# Mutating a minibinder against bacterial tRNA-specific adenosine deaminase

The target is a bacterial tRNA-specific adenosine deaminase.

Target sequence: MDERFMRMALEEAQRAYDLDEVPVGAVLVKGGKVLSRSHNLCEAASDPTAHAEMLAIKEAIRKTGGLLLGSTLYVTLEPCAMCAGAALNTRISRIVFGAFDIRGGCCGSVADITDGWFNHSIEVMGGILEHESKALLSRFFANKR

Starting minibinder: PPIVKLIAGEGRYIEVDISNVDPEKDAERLAKELLRKIGNEIPDLDDSGVMNLVTQLRQRLAEEYGLDKESQRKVKKKHREVAQEFYKERQ

Computed backbone of the complex, before any changes:
Amino acid sequence: MDERFMRMALEEAQRAYDLDEVPVGAVLVKGGKVLSRSHNLCEAASDPTAHAEMLAIKEAIRKTGGLLLGSTLYVTLEPCAMCAGAALNTRISRIVFGAFDIRGGCCGSVADITDGWFNHSIEVMGGILEHESKALLSRFFANKR
Amino acid sequence: PPIVKLIAGEGRYIEVDISNVDPEKDAERLAKELLRKIGNEIPDLDDSGVMNLVTQLRQRLAEEYGLDKESQRKVKKKHREVAQEFYKERQ
């Protein structure tokens, strides 16, 4: 189940890659159903906050009109502080991510703000399809120098 | 099994002996042992891969010793602190 949705997130990451965007993809799921899916659009939107997670969360909120209790966010790269905070504010229950981000990841690498800091805690699982996730990122940045 | 294989990808792995440990008290020692082995055996493993192995170590400790969430948080925090020092030394 988790691998299936992570592969969907990798499909979104590939779409970002094809658009010359940093290849991060996200899929938000509740009750076995996909609520939203998106990918990084920071360059195309001229918006450095247009992360895959943010776009997926905003779309899901627009559809549900409320909080995202019982949902899982699948993302190909460990969420930063902004995206982890958004997940907390929207009451997402679980985050599954691929590659670790030692420079900016706030779900375990730089810090873990998802559990023990606030009234809401998020279950976190990293490293799912990590090799595929980091391979896409590495290829993207190797082409950019 | 008290010796666990932590999978680094591409057929590579690191073995760590977790038999007869106290997961909370030995968290720092076990993480340092893992990072030393990574430096010796797979020195070109990237930072995400290093964190993946550290995460696998914590998961195997939690599974082997039946750690509750509070214990897992303590081990996770210690392992993160050790990993952060490792990254500073590599830079």

All structures and binding effects here are predicted by computation, with no experimental measurements involved.

## Round 1: D46L, M51N, Y87F

The modelled interface deteriorates sharply, and the variant cannot be placed reliably on the target. In the starting design, the binder's loop residue D46 forms a salt bridge with target K134, M51 in helix 2 rests against target F100, and Y87 in helix 3 meets target I102. Leucine cannot pair with a charge, and asparagine is a polar substitute beside an aromatic ring, so either could contribute. The starting design remains the baseline.

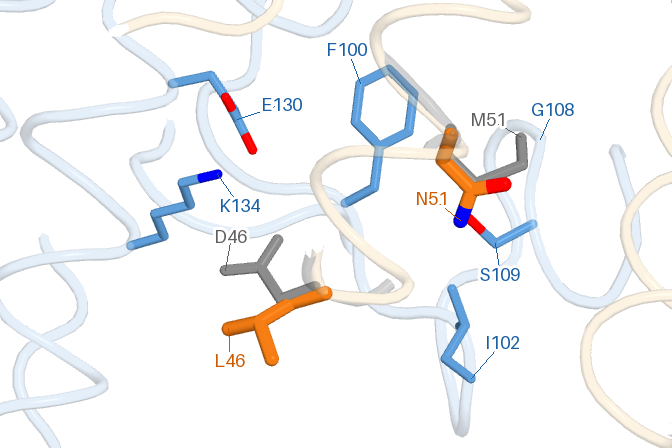
D46L and M51N overlaid on the earlier pose near target F100, E130 and K134, with old side chains gray, new ones orange and target residues blue. These views use one predicted model apiece and draw its polar contacts as dashes; the text follows the consensus of the predictions, so the two can differ.

## Round 2: S48Q, G49A, M51K

This trio comes out far behind in the prediction, with no dependable pose. Binder S48 normally lies against target F100 and hydrogen-bonds to both its backbone and target E130, while the backbone of binder G49 also bonds to E130. Larger residues may crowd this close approach, and lysine at binder position 51 brings a charge toward the F100 ring. The baseline stands.

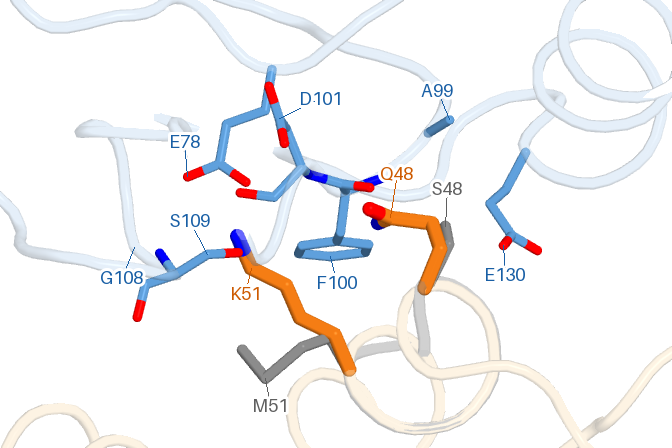
S48Q and M51K superimposed on the earlier pose, near target F100, S109 and E130.

## Round 3: D47E, K76E, Q84E

The predicted effect is strongly negative, leaving the binder's placement uncertain. In the baseline, binder D47 touches target I102, K76 makes a salt bridge with target D112, and Q84 hydrogen-bonds to the backbone of target S109 and V110. K76E would turn attraction into repulsion, and glutamate lacks glutamine's hydrogen-bond donor. Both are plausible costs, and all three mutations are dropped.

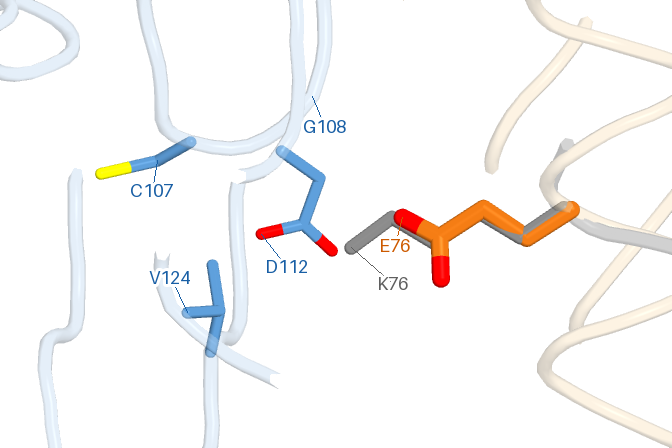
K76E overlaid on the earlier pose, with target G108, D112 and V124.

## Round 4: Y87F

The modelled interface improves. Phenylalanine keeps the contact that the binder's tyrosine made with target I102, giving up only the hydroxyl. A purely nonpolar ring may suit isoleucine better, though the contacts themselves show no difference. This also suggests that the trouble in round 1 came from the other mutations. Y87F enters the baseline.

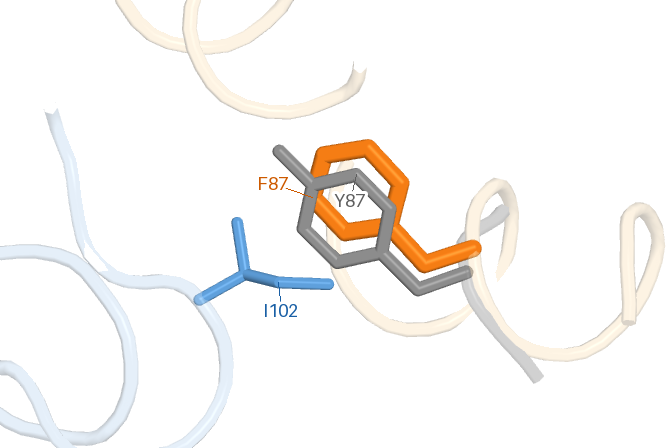
Y87F beside target I102.

## Round 5: V16M, K88R, E89R

The prediction is essentially unchanged. Binder position 16 lies in strand 2, positions 88 and 89 are in helix 3, and none engages the target consistently before or after mutation. The set is not kept.

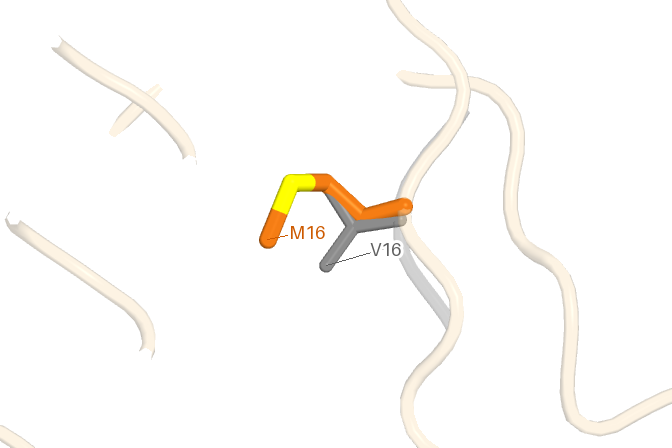
V16M, with no target residue near enough to draw.

## Round 6: I7T

The computed effect is neutral. Threonine makes this position in the binder's first strand smaller and more polar, but neither side chain has a lasting contact with the target. The baseline keeps I7.

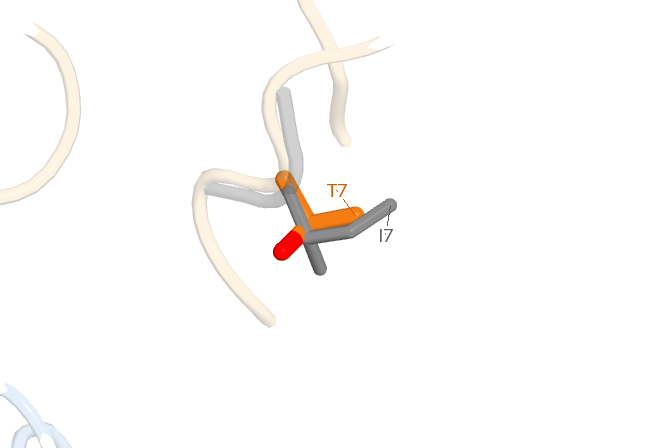
I7T, with no target residue in close range.

## Round 7: S48F, N52W, R73A

These mutations are expected to hurt badly, and no trustworthy pose emerges. Like S48, binder N52 touches target F100 and hydrogen-bonds to target E130. Large aromatic rings at both positions probably crowd the site and disrupt those bonds. Alanine also cannot maintain binder R73's salt bridge to target D115, next to its contact with target G116. The baseline is retained.

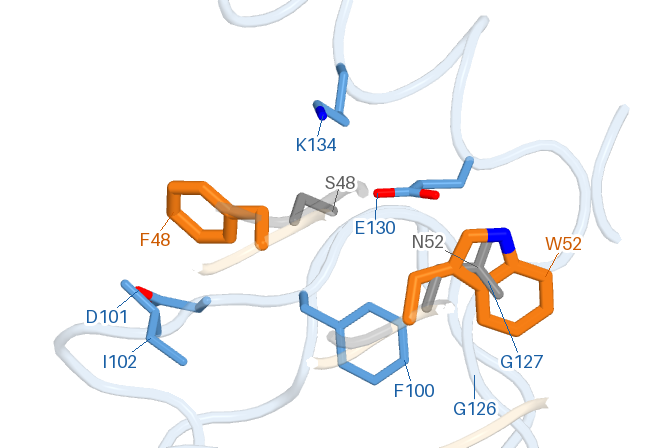
N52W and S48F near target F100, E130 and K134.

## Round 8: E10K, D46L, N52M

The combination is computed to be highly unfavorable, and the model cannot settle on a binding mode. Binder E10, in a loop, previously lay against target H131. Its charge is now reversed, while D46L removes the partner for target K134 and N52M removes the amide that bonds to target E130. Losing these polar partners is a likely cause, so the baseline stays.

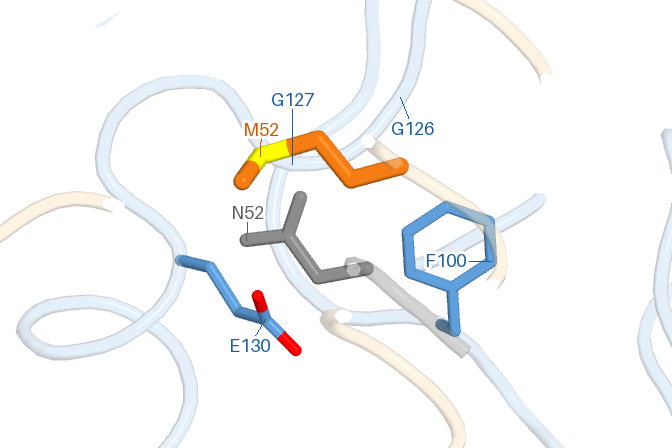
N52M with target F100, G127 and E130.

## Round 9: D68S

This variant comes out roughly level in the prediction. The binder's loop position 68 has no persistent target contact as either residue. Binder E10 loses touch with target H131 at no evident cost, suggesting that this contact is peripheral. D68S is not adopted.

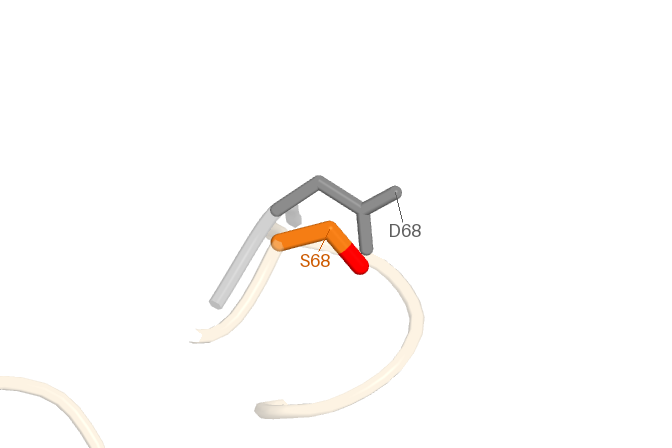
D68S, with no target residue nearby to show.

## Round 10: N52S, Q59R, Q84S

The modelled interface deteriorates substantially. Binder S52 still meets target F100 and bonds to target E130, but no longer fits snugly against that glutamate. Binder S84 loses glutamine's bonds to the backbone of target S109 and V110, presumably because it is too short. At position 59, previously out of contact, the binder's new arginine only grazes target M125.

Among other shifts, binder S48 gains contact with target K134 but loses its bond to E130. The cost could come from either helix, and the baseline holds.

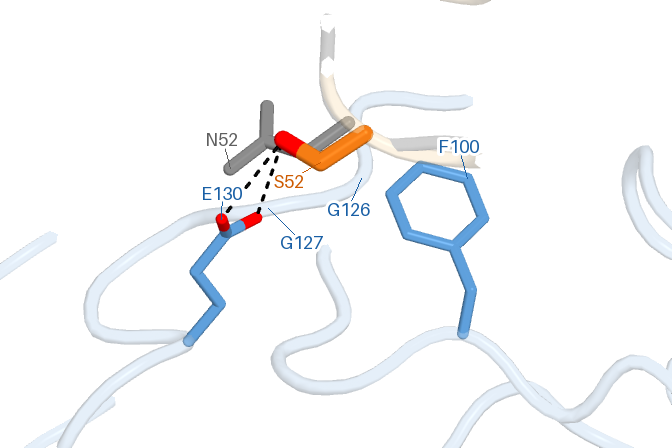
N52S near target F100, G127 and E130.

## Round 11: N40E

The predicted effect is negligible. The mutation adds a negative charge to the binder's first helix, where neither asparagine nor glutamate interacts steadily with the target. It is not carried forward.

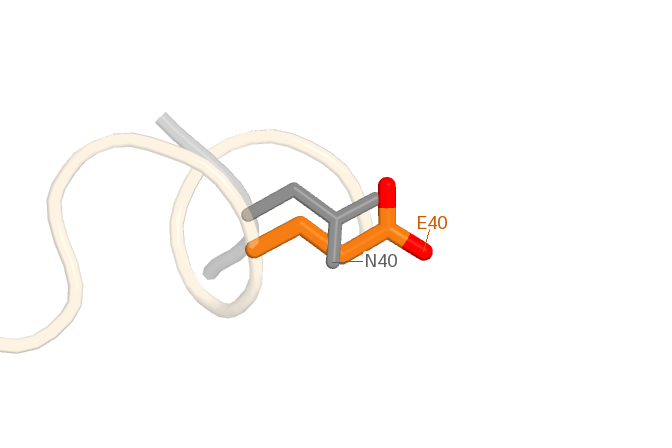
N40E, with no target residue close enough to appear.

## Round 12: S48N, K76Q, R80L

The variant falls far behind in the prediction and has no reliable docked position. Asparagine is polar but may be too large for binder S48's place between target F100 and E130. Glutamine cannot preserve binder K76's salt bridge with target D112, and leucine shortens binder R80, which lay along target S109 and A111. Their separate effects are unknown, and none is kept.

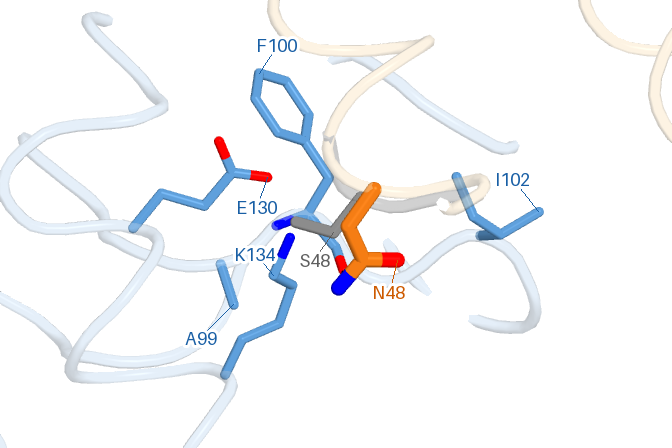
S48N among target F100, I102, E130 and K134.

## Round 13: G49E, N52Q, R73Y

The predicted effect is severely negative, and the pose is unresolved. G49E puts an acidic side chain where the binder's backbone bonds to target E130, inviting both crowding and repulsion. N52Q lengthens another of that glutamate's partners, while R73Y removes the positive charge facing target D115. The baseline is unchanged.

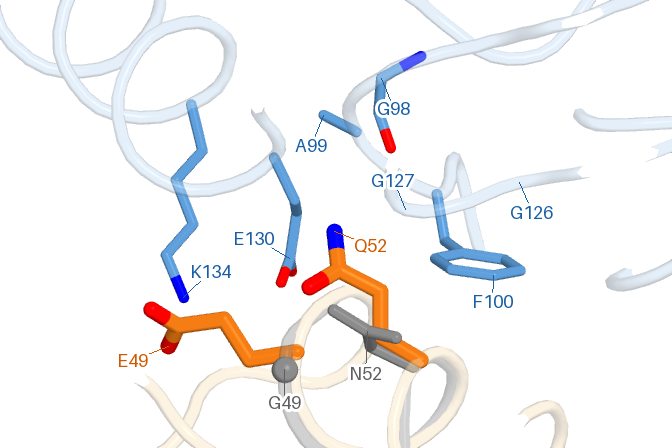
N52Q and G49E laid over the earlier pose, near target F100, E130 and K134.

## Round 14: V16M, E41Q, R58A

This set comes out ahead in the prediction. The three binder positions, in strand 2, helix 1 and helix 2, make no regular target contact before or after. Elsewhere, binder M51 extends its reach to target I102 and S109. Binder D46 is no longer close to the like charge of target E130, although binder G49 loses its bond to E130 and binder K76 sits less closely against target D112.

A subtle change in how the binder sits could explain the gain, but no single mutation can be credited. All three join the baseline.

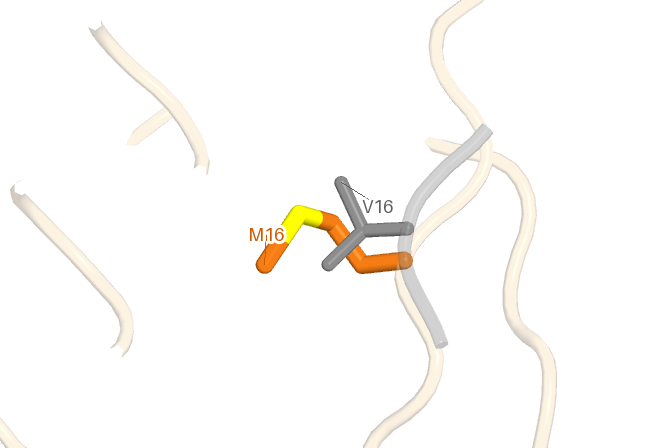
V16M, with no target residue within drawing distance.

## Round 15: S48L

This single mutation is computed to be very unfavorable, with no convincing pose. Leucine lacks the hydroxyl that lets binder S48 bond to target E130 and the F100 backbone, and it takes up more room. Together with the glutamine, phenylalanine and asparagine variants, this suggests that the site needs a small polar residue. Serine stays.

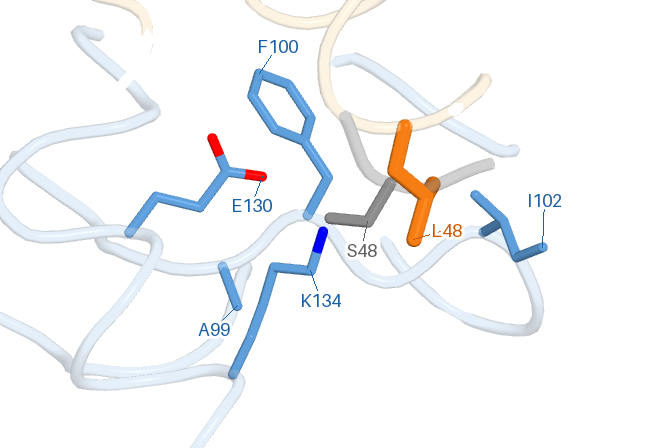
S48L near target F100, I102, E130 and K134.

## Round 16: N40D, H79F, E89R

The three mutations are expected to help. None has a sustained target contact, whether in the binder's helix 1 (position 40) or helix 3 (79 and 89). The backbone bond from binder G49 to target E130 returns, but so does binder D46's proximity to that like charge. These mixed changes do not clearly explain the gain. The whole set becomes part of the baseline.

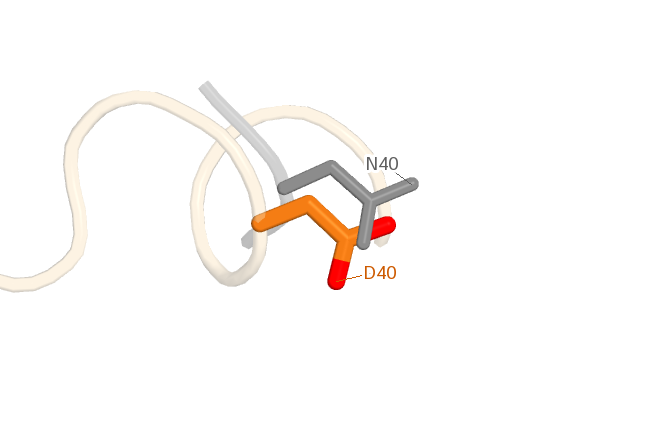
N40D, with no neighboring target residue to display.

## Round 17: G39S, A58I, K77E

The modelled interface deteriorates. These positions, one in each binder helix, have no stable target contacts in either version, so the effect is probably indirect. Binder Q84 gains a bond to the backbone of target V110, but binder M51 loses target I102 and S109, and binder R80 loses V110. Looser packing may outweigh the new bond. The set is discarded.

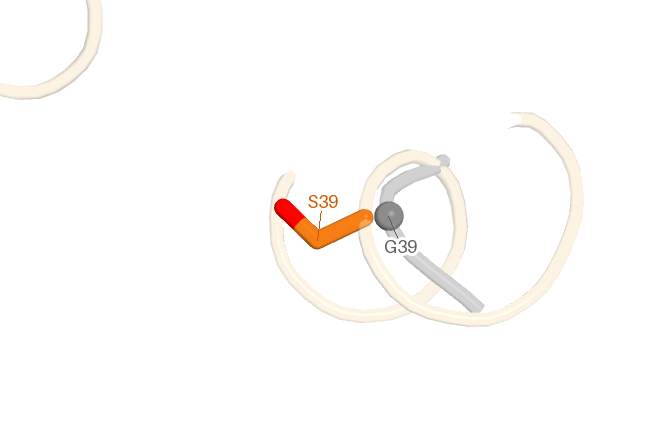
G39S, with no target residue near enough to include.

## Round 18: D46E, R80H, Q84R

The prediction puts this variant far behind. Binder E46 preserves the salt bridge with target K134, but H80 only brushes target G108, where arginine lay along target S109, V110 and A111. Binder R84 touches S109 and V110 and bonds to the G108 backbone, replacing glutamine's bonds to the backbone of target I102 and S109.

Binder S48 also loses its hold on target F100 and E130, bonding to K134 instead. New contacts from binder R73 to target D115 and binder K76 to target V124 apparently cannot compensate. The baseline is kept.

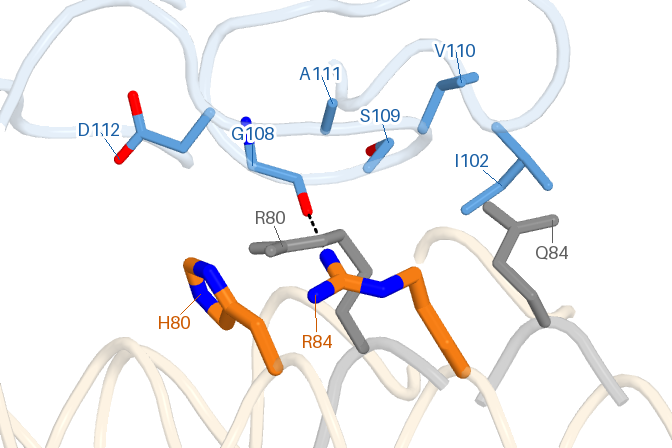
Q84R and R80H beside target I102 and the stretch from G108 to D112.

## Round 19: D47W

Tryptophan here is expected to hurt considerably. Binder D47 touched only target I102, whereas W47 also reaches target F100 and S109, hydrogen-bonding to the latter. However, binder M51 loses I102 and S109, and binder N52 loses F100. The large ring seems to gain its contacts by displacing its neighbors, so D47 stays.

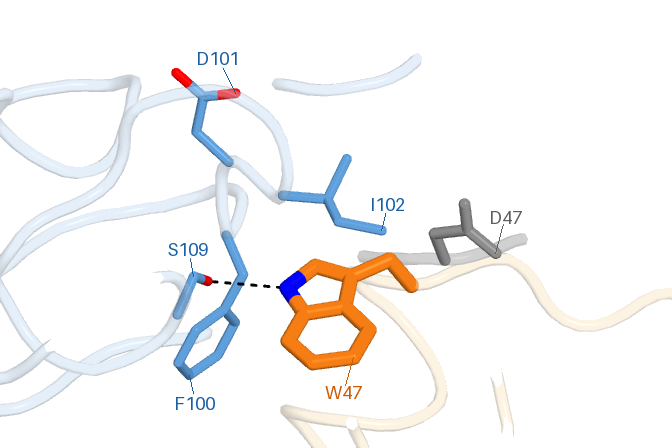
D47W with target F100, I102 and S109.

## The final design

The best design is the baseline from round 16, which comes out far ahead of the start and has a confidently predicted interface. It carries V16M, N40D, E41Q, R58A, H79F, Y87F and E89R. Of these, only position 87 steadily contacts the target.

Final sequence: PPIVKLIAGEGRYIEMDISNVDPEKDAERLAKELLRKIGDQIPDLDDSGVMNLVTQLAQRLAEEYGLDKESQRKVKKKFREVAQEFFKRRQ

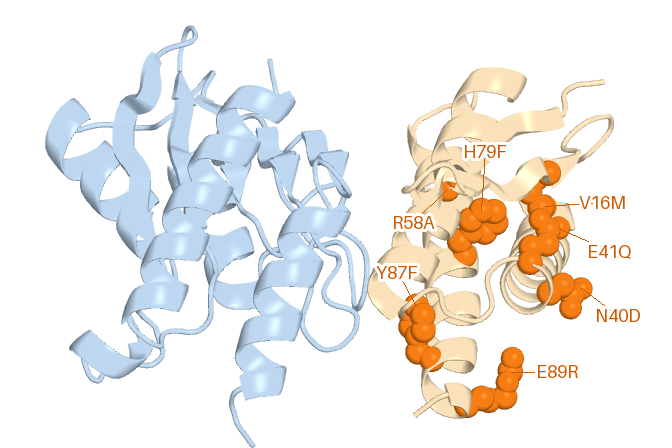
The final complex, with the target pale blue, the binder pale orange and side chains that differ from the start as orange spheres.

## What this target wants

The predictions favor a close fit between the binder's helix 2 and target F100, I102 and E130. Binder position 48 appears to need a small hydrogen-bonding side chain such as serine. Around it, the preferred design keeps a compact D47, glycine at 49, a flexible nonpolar M51, an amide at N52 and T55 against the F100 ring.

Along the binder's helix 3, the models favor long side chains at R80 and Q84, the first lying along target S109 to A111 and the second bonding to the target's backbone. Phenylalanine is preferred to tyrosine at binder position 87, facing target I102. Complementary charges complete the interface, with binder D46 opposite target K134 and binder R73 opposite target D115.

The evidence is most direct at binder positions 47, 48 and 87, since the other interface mutations came in groups. The predictions argue against bulk at 47 or 48 and, less decisively, against removing salt bridges or shortening R80 and Q84. They also favor exploring positions outside the interface, while checking that the contacts around target F100 and I102 survive.